# Fitting a minibinder to a DUF507 family protein

The surface our binder covers is mostly helical, with leucines and a tryptophan set among charged side chains, many of them arginines. Beside the helices runs a short strand whose backbone offers hydrogen bonds. This surface belongs to a bacterial DUF507 family protein, and against it we place an 86-residue minibinder.

Target sequence: MKLSEARILYLARESLTRLRDEKLAQIRNFQVALRDARELLAEWVDKGDAIDLAVRKKIASLKRGVVEGSAEWSILYRRYREEELRKKGPQQ

Starting binder: MSEEEFKKIYKEFLEEFIEELSGGDEKLKEKLLEQIDEFIDEYFSEAMQFADKVLSHDEEKDEDNAIILLLKWHAEFWVELLIARQ

The two are predicted to dock like this:
């Protein structure tokens, strides 16, 4: 299940609106700021989903059949996730 | 404010949204709290990248409070994302 684009838009717009309304920042180009925030968050959602899928595929490929939710599964997930993040980096 | 102070505030936001968005599911709540304890440095780094990106398009009048507000927004987003991935 993934976070919807409508929800991402709402959260991005709300934060920018609150910054402006509370006079914490002067946003010179609101539409550009909103676009950049949405794109960054969408990239993180897509990257995280891809990493999660790759890690789950690695665990599922193990012949011994590691059950999701087991202690071994959690250890493998964390280990493989760190490996995937090192290959792609946490930003971008 | 120092980076460590911002990270503490961000972690507190994460904990608050976990409580709020877990809907009374104590197993989910405990699982998410353990996850943020383990990965807080990574999560905070991404939250600060978001705040820096958003603030690059404006002139801040109160930079610390602007960062705190963006950290709060990102924490809500991040908890929703973590829940969706369960």
């Amino acid at each position: 299940m993934k976070l919807s684009e409508a929800r991402i838009l709402y959260l991005a717009r709300e934060s920018l609106t609150r910054l402006r309304d509370e006079k914490l920042a002067q946003i010179r180009n609101f539409q550009v700021a909103l676009r950049d925030a949405r794109e960054l968050l969408a990239e993180w959602v897509d990257k995280g989903d891809a990493i999660d899928l790759a890690v789950r595929k690695k665990i599922a490929s193990l012949k011994r059949g590691v059950v999701e939710g087991s202690a071994e599964w959690s250890i493998l997930y964390r280990r493989y996730r760190e490996e995937e993040l090192r290959k792609k980096g946490p930003q971008q | 404010m120092s980076e460590e102070e911002f990270k503490k505030i961000y972690k507190e936001f994460l904990e608050e949204f976990i409580e709020e968005l877990s809907g009374g599911d104590e197993k989910l709540k405990e699982k998410l709290l353990e996850q943020i304890d383990e990965f807080i440095d990574e999560y905070f780094s991404e939250a600060m990248q978001f705040a820096d990106k958003v603030l690059s398009h404006d002139e801040e009048k109160d930079e610390d409070n602007a960062i705190i507000l963006l950290l709060k927004w990102h924490a809500e987003f991040w908890v929703e994302l973590l829940i969706a991935r369960q």

Every structure and every change in binding here is computed, not measured. Each round mutates the binder, starting from the best design so far.

## The third helix and its neighbours

We begin with Leu70 to Ser and Arg85 to Leu. Leu70 rests on target Leu19, while Arg85 lies against target Gly48 and forms a salt bridge with Asp49. My read on the pair: probably a loss in predicted affinity. The variant has no reliable bound arrangement. It gives up both a nonpolar side chain and a charge, and either could be responsible.

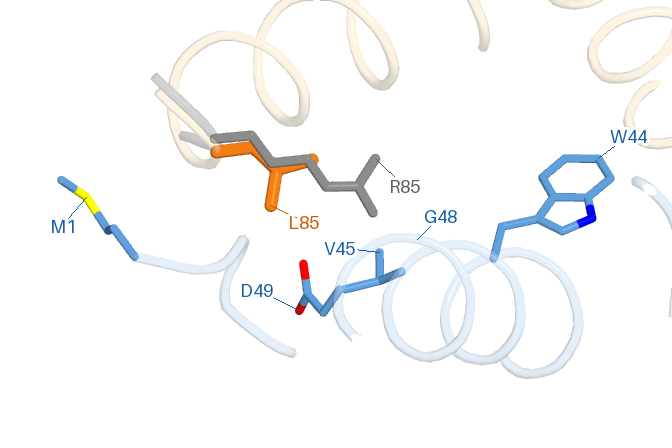
Arg85 to Leu, laid onto the earlier pose, with the old side chain gray, the new one orange, and target residues including Gly48 and Asp49 blue. Throughout, dashed lines are the polar contacts of just the one model drawn; the discussion ignores those that don't recur across predictions.

Next come Asp58 to Glu and Glu80 to Thr. Asp58 lies along target Ala25, Gln26 and Ile27, and Glu80 pairs with target Arg7. The modelled interaction is essentially unaffected. Glu58 hydrogen-bonds to the target backbone at Ile27 and Arg28, while Thr80 only grazes Arg7. The effects may be small, or may cancel.

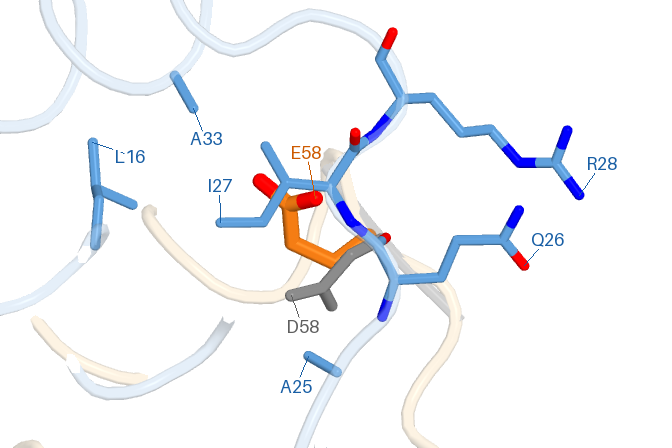
Asp58 to Glu, beside target Ala25, Gln26, Ile27 and Arg28.

Now Leu70, the partner of target Leu19, goes to His. In the calculations, this appears to compromise binding, and no dependable pose emerges. With serine also in mind, I infer that this spot prefers a nonpolar side chain.

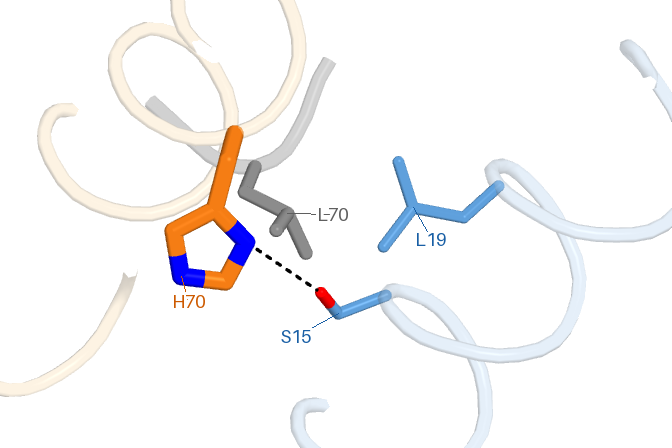
Leu70 to His, near target Ser15 and Leu19.

This round combines Phe77 to Leu with Ala84 to Met. Phe77 covers target Leu3, Leu11, Leu41 and Val45, and Ala84 touches target Lys2. The pair is expected to leave binding about as it is. Leu77 loses Val45 but keeps the leucines, while Met84 adds contact with target Leu3, so the patch stays largely covered.

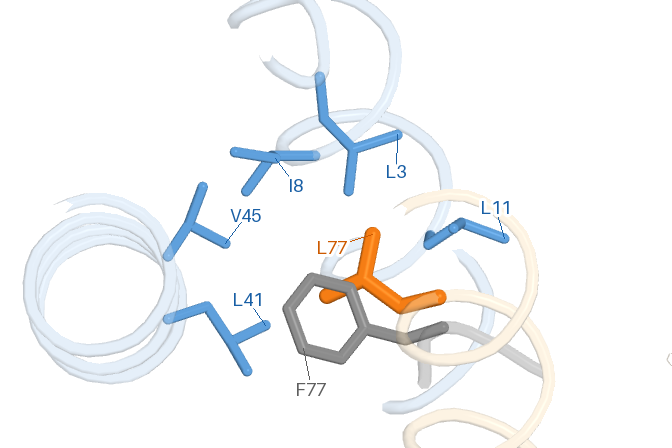
Phe77 to Leu, among target Leu3, Leu11, Leu41 and Val45.

On the second helix, we take Gln49, which leans on target Trp44, to Asn. Predicted affinity comes out level. The shorter amide leaves Trp44 and just brushes target Leu40, suggesting that the original contact contributes little.

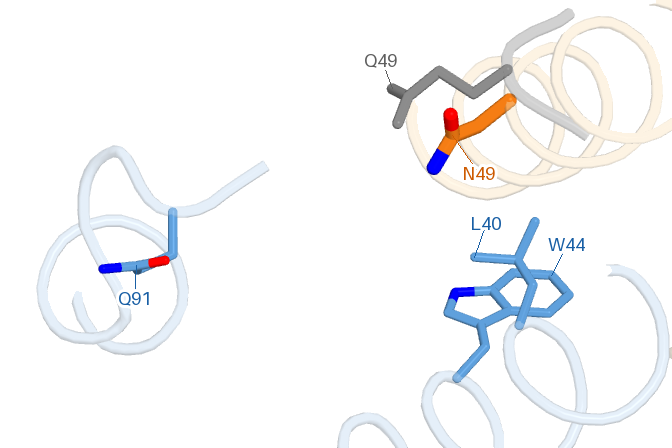
Gln49 to Asn, near target Leu40, Trp44 and Gln91.

Here is Phe77 to Leu alone, in its cluster of target leucines and Val45. Introduced into the best design so far, it produces no net change in computed binding. Again only Val45 drops out of reach, so a smaller hydrophobic side chain seems sufficient.

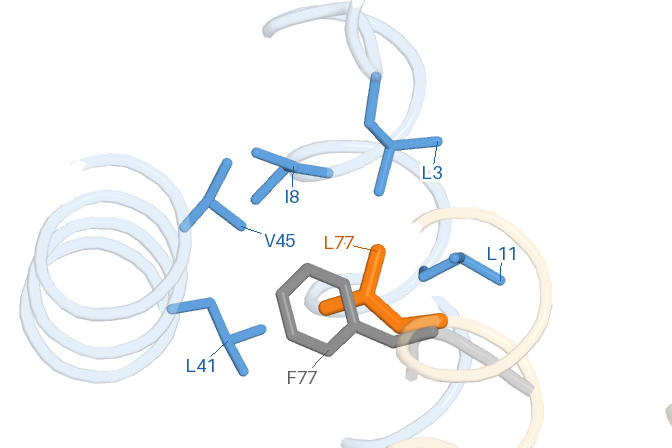
Phe77 to Leu, with target Leu3, Ile8, Leu11, Leu41 and Val45.

Now consider Leu69 to Trp. The leucine nestles among target Ser15, Arg18, Leu19 and Leu24. I read the prediction as a probable loss in affinity. There is no trustworthy pose to inspect, but the large indole ring may crowd a space suited to leucine.

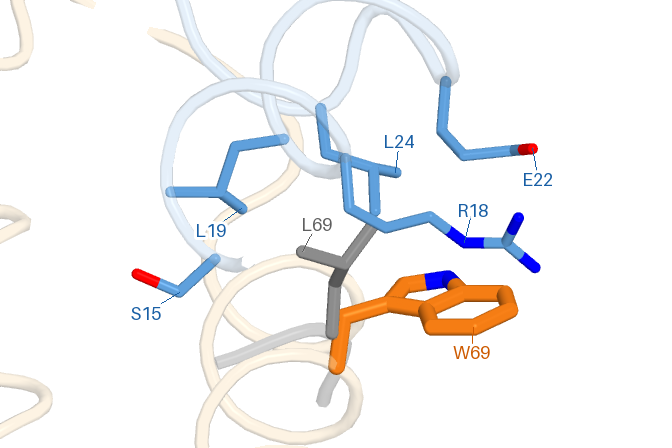
Leu69 to Trp, amid target Ser15, Arg18, Leu19 and Leu24.

Lys53 to Trp replaces a side chain lying across target Asp36 and Leu40. The predicted interaction suffers, and the binder cannot be placed with confidence. Lysine plausibly suits both neighbours, offering a flexible carbon chain to the leucine and a positive charge near the aspartate. We still hold the starting design.

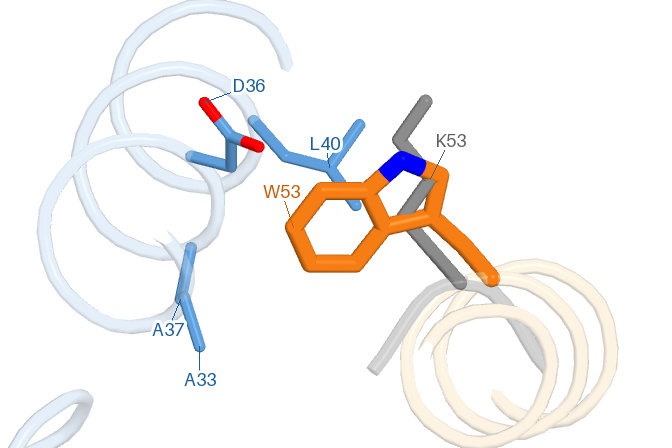
Lys53 to Trp, next to target Asp36 and Leu40.

## The strand and the surrounding contacts

We return to the binder's strand for Asp58 to Val, opposite target Ala25, Gln26 and Ile27. By the calculations, it appears to boost binding greatly. Valine sits against Ala25 and Ile27, and a backbone hydrogen bond links it to target Arg28. Binder Ser56 also bonds to Arg28, while binder His57 and Trp78 reach target Val32 and Trp44, respectively.

Why might that be? Valine branches close to the backbone, which favors strands, and it suits nonpolar neighbours better than either aspartate or glutamate. We carry Val58 forward.

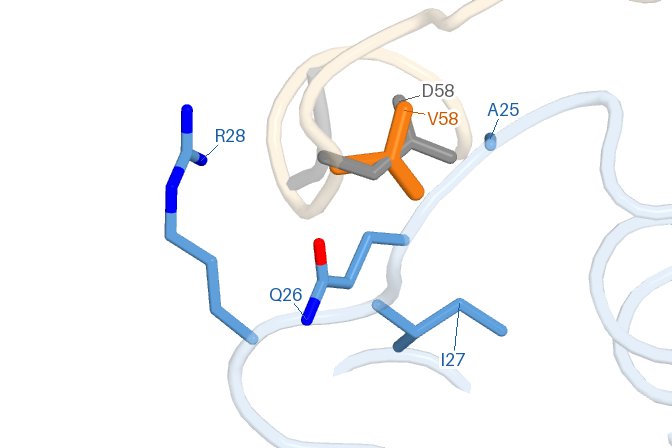
Asp58 to Val, along target Ala25, Gln26, Ile27 and Arg28.

Next is Ala84 to Arg. In the current design, the alanine makes a backbone hydrogen bond with target Met1. The mutation is expected to weaken binding. Arginine touches target Leu3, but the Met1 bond disappears and binder Leu81 loses Leu3. Methionine was tolerated in an earlier pair, so charge near target Lys2 may matter more than size.

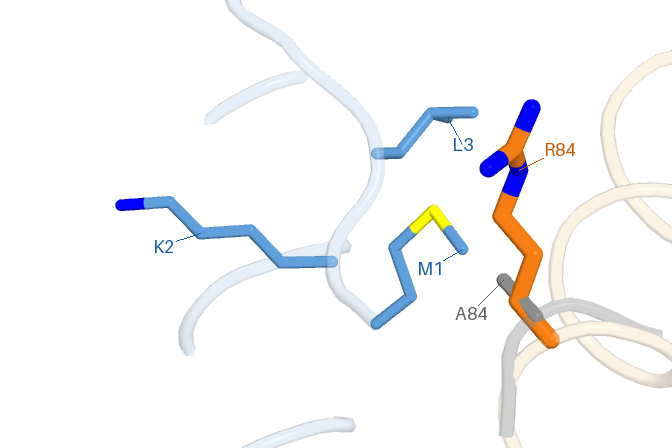
Ala84 to Arg, by target Met1, Lys2 and Leu3.

Gln49 to Ile changes a residue that now only skims target Leu40, Trp44 and Gln91. Predicted affinity is on a par with before. Isoleucine settles against Leu40, yet as with asparagine, little seems to depend on this position.

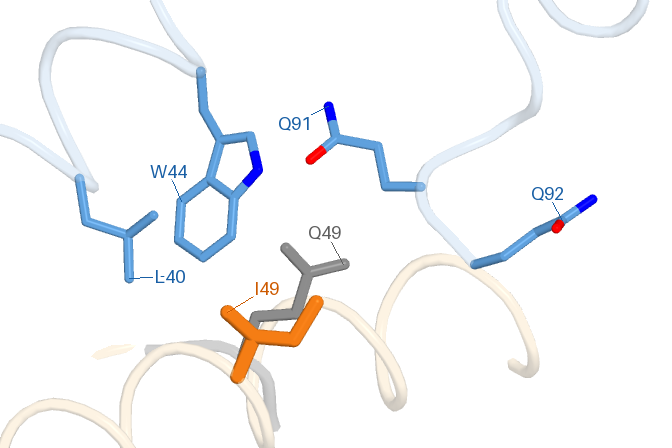
Gln49 to Ile, near target Leu40, Trp44 and Gln91.

Then we have Asn65 to Tyr, where the binder meets target Leu24. Placed in the best design so far, it produces a large loss in modelled binding. Tyrosine still touches Leu24, but binder Lys61 stops packing there and Val58 loses its bond to target Arg28. The ring may be pushing the neighbouring loop and strand out of position.

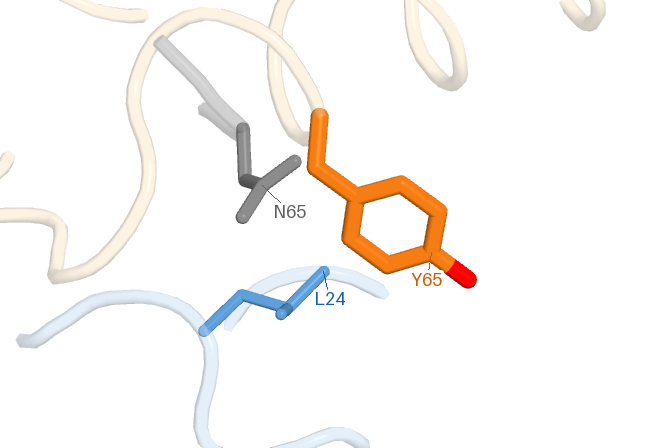
Asn65 to Tyr, against target Leu24.

Now His57 to Tyr. The histidine contacts target Val32 and Ala33, hydrogen-bonds to Asp36, and pairs backbone to backbone with Arg28. My read: probably a large loss in predicted affinity. Tyrosine keeps the side-chain contacts, but binder positions 57 and 58 both lose their bonds to Arg28, and binder Lys53 leaves Asp36. Perhaps a larger rigid ring fits poorly where helix meets strand.

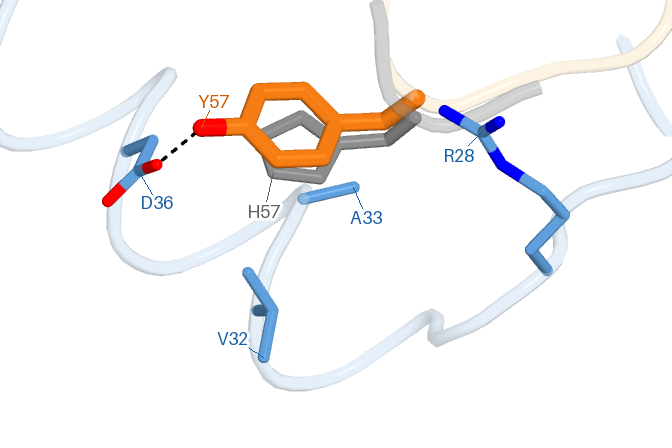
His57 to Tyr, with target Arg28, Val32, Ala33 and Asp36.

## The helical faces and their charges

Trp73 to Gln removes a broad ring spanning target Leu11, Glu14, Ser15 and Arg18. The computed interaction is much the same. Glutamine hydrogen-bonds to Arg18, which may make up for the lost packing. We keep the tryptophan.

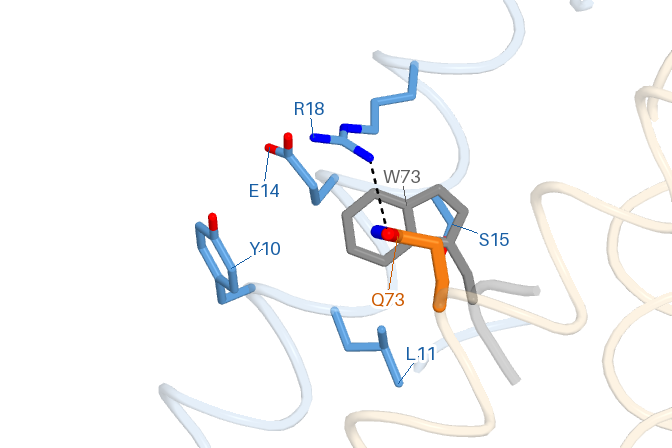
Trp73 to Gln, facing target Leu11, Glu14, Ser15 and Arg18.

Glu76 to Arg reverses the charge of a residue that pairs with target Arg7 and touches Leu11. In the calculations, it appears to strengthen binding. Arginine keeps Leu11 but sits near the like charge of Arg7, and elsewhere binder Val54 gains target Leu16. The local contacts do not explain the improvement. Arg76 goes forward.

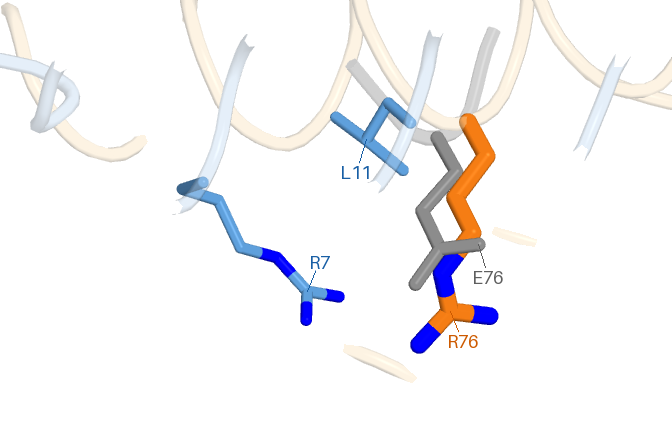
Glu76 to Arg, beside target Arg7 and Leu11.

This round pairs His57 to Arg with Leu69 to Ile. His57 bonds to target Arg28 and Asp36, and Leu69 now touches target Arg18, Leu19, Glu22 and Leu24. Together they are expected to leave binding about unchanged. Ile69 retains Leu19 and Leu24. Backbone bonds to Arg28 vanish, as with tyrosine, but the flexible Arg57 forms a salt bridge with Asp36 that may compensate. Neither mutation is kept.

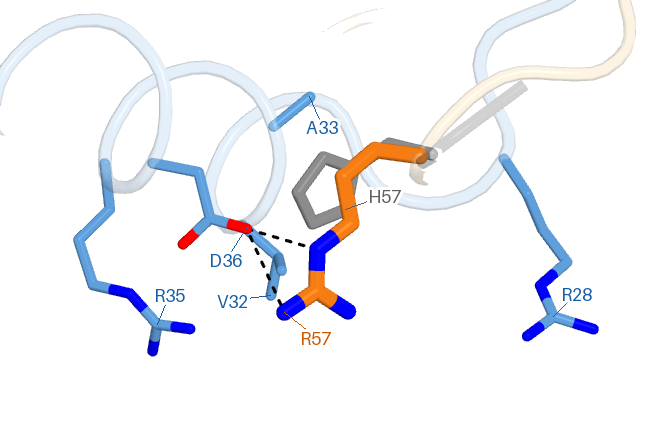
His57 to Arg, near target Arg28, Val32, Arg35 and Asp36.

Next are Phe39 to Arg and Trp78 to Lys. Phe39 currently has no lasting contact with the target, while Trp78 rests on target Trp44. For this variant, predicted affinity rises. Arg39 lies against target Arg81 despite their shared charge, and Lys78 makes no consistent contact. That offers no clear explanation, and we cannot credit either mutation alone. Both go forward.

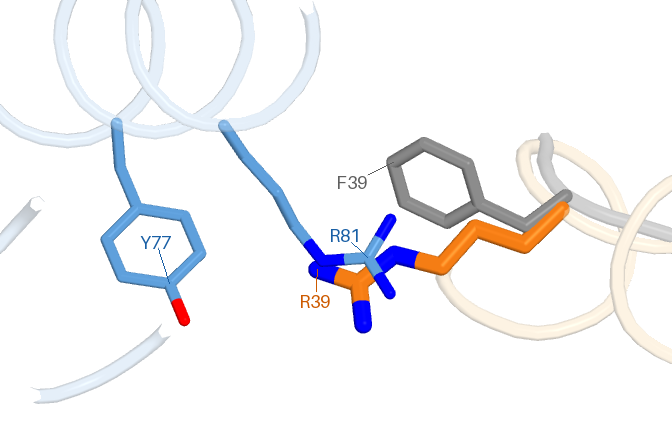
Phe39 to Arg, with the old binder laid onto the new pose, near target Tyr77 and Arg81.

Glu38 to Ala and Glu80 to Trp replace the salt-bridge partners of target Arg78 and Arg7, respectively. Added to the best design so far, they produce a loss in predicted binding. Ala38 falls out of steady contact, while Trp80 spreads over target Arg7, Tyr10 and Leu11. The new packing apparently fails to repay the lost charge pairs, though the two effects are not separated.

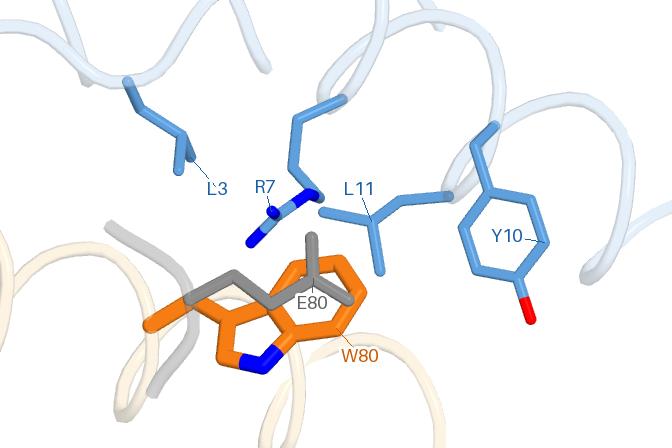
Glu80 to Trp, with target Arg7, Tyr10 and Leu11.

## The interface as a whole

The best design overall carries Phe39 to Arg, Asp58 to Val, Glu76 to Arg and Trp78 to Lys, and is predicted to bind far better than the start.

Its sequence: MSEEEFKKIYKEFLEEFIEELSGGDEKLKEKLLEQIDERIDEYFSEAMQFADKVLSHVEEKDEDNAIILLLKWHARFKVELLIARQ

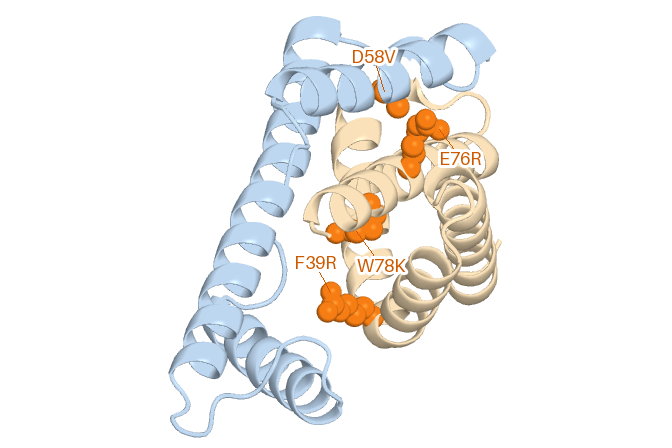
The whole final complex, with the target pale blue, the binder pale orange, and side chains that differ from the start as orange spheres.

So what does this target want? Above all, the predictions favor a well-seated binder strand, with a small, branched, nonpolar residue at 58 against target Ala25 and Ile27. Around it they favor histidine at 57 and lysine at 53 by target Asp36, a compact residue at 65, and leucine-sized hydrophobic side chains at 69 and 70 over target Leu19.

Along the helices, they favor arginine at 76 and the Arg39 and Lys78 pair, for unclear reasons. Combined mutations tentatively support keeping the salt bridges from binder Glu38, Glu80 and Arg85. Positions 49 and 73 are more forgiving, and 77 accepts phenylalanine or leucine.

What they disfavor is a polar residue at 70, arginine at 84, tryptophan at 53 or 69, and especially tyrosine at 57 or 65, on either side of the strand.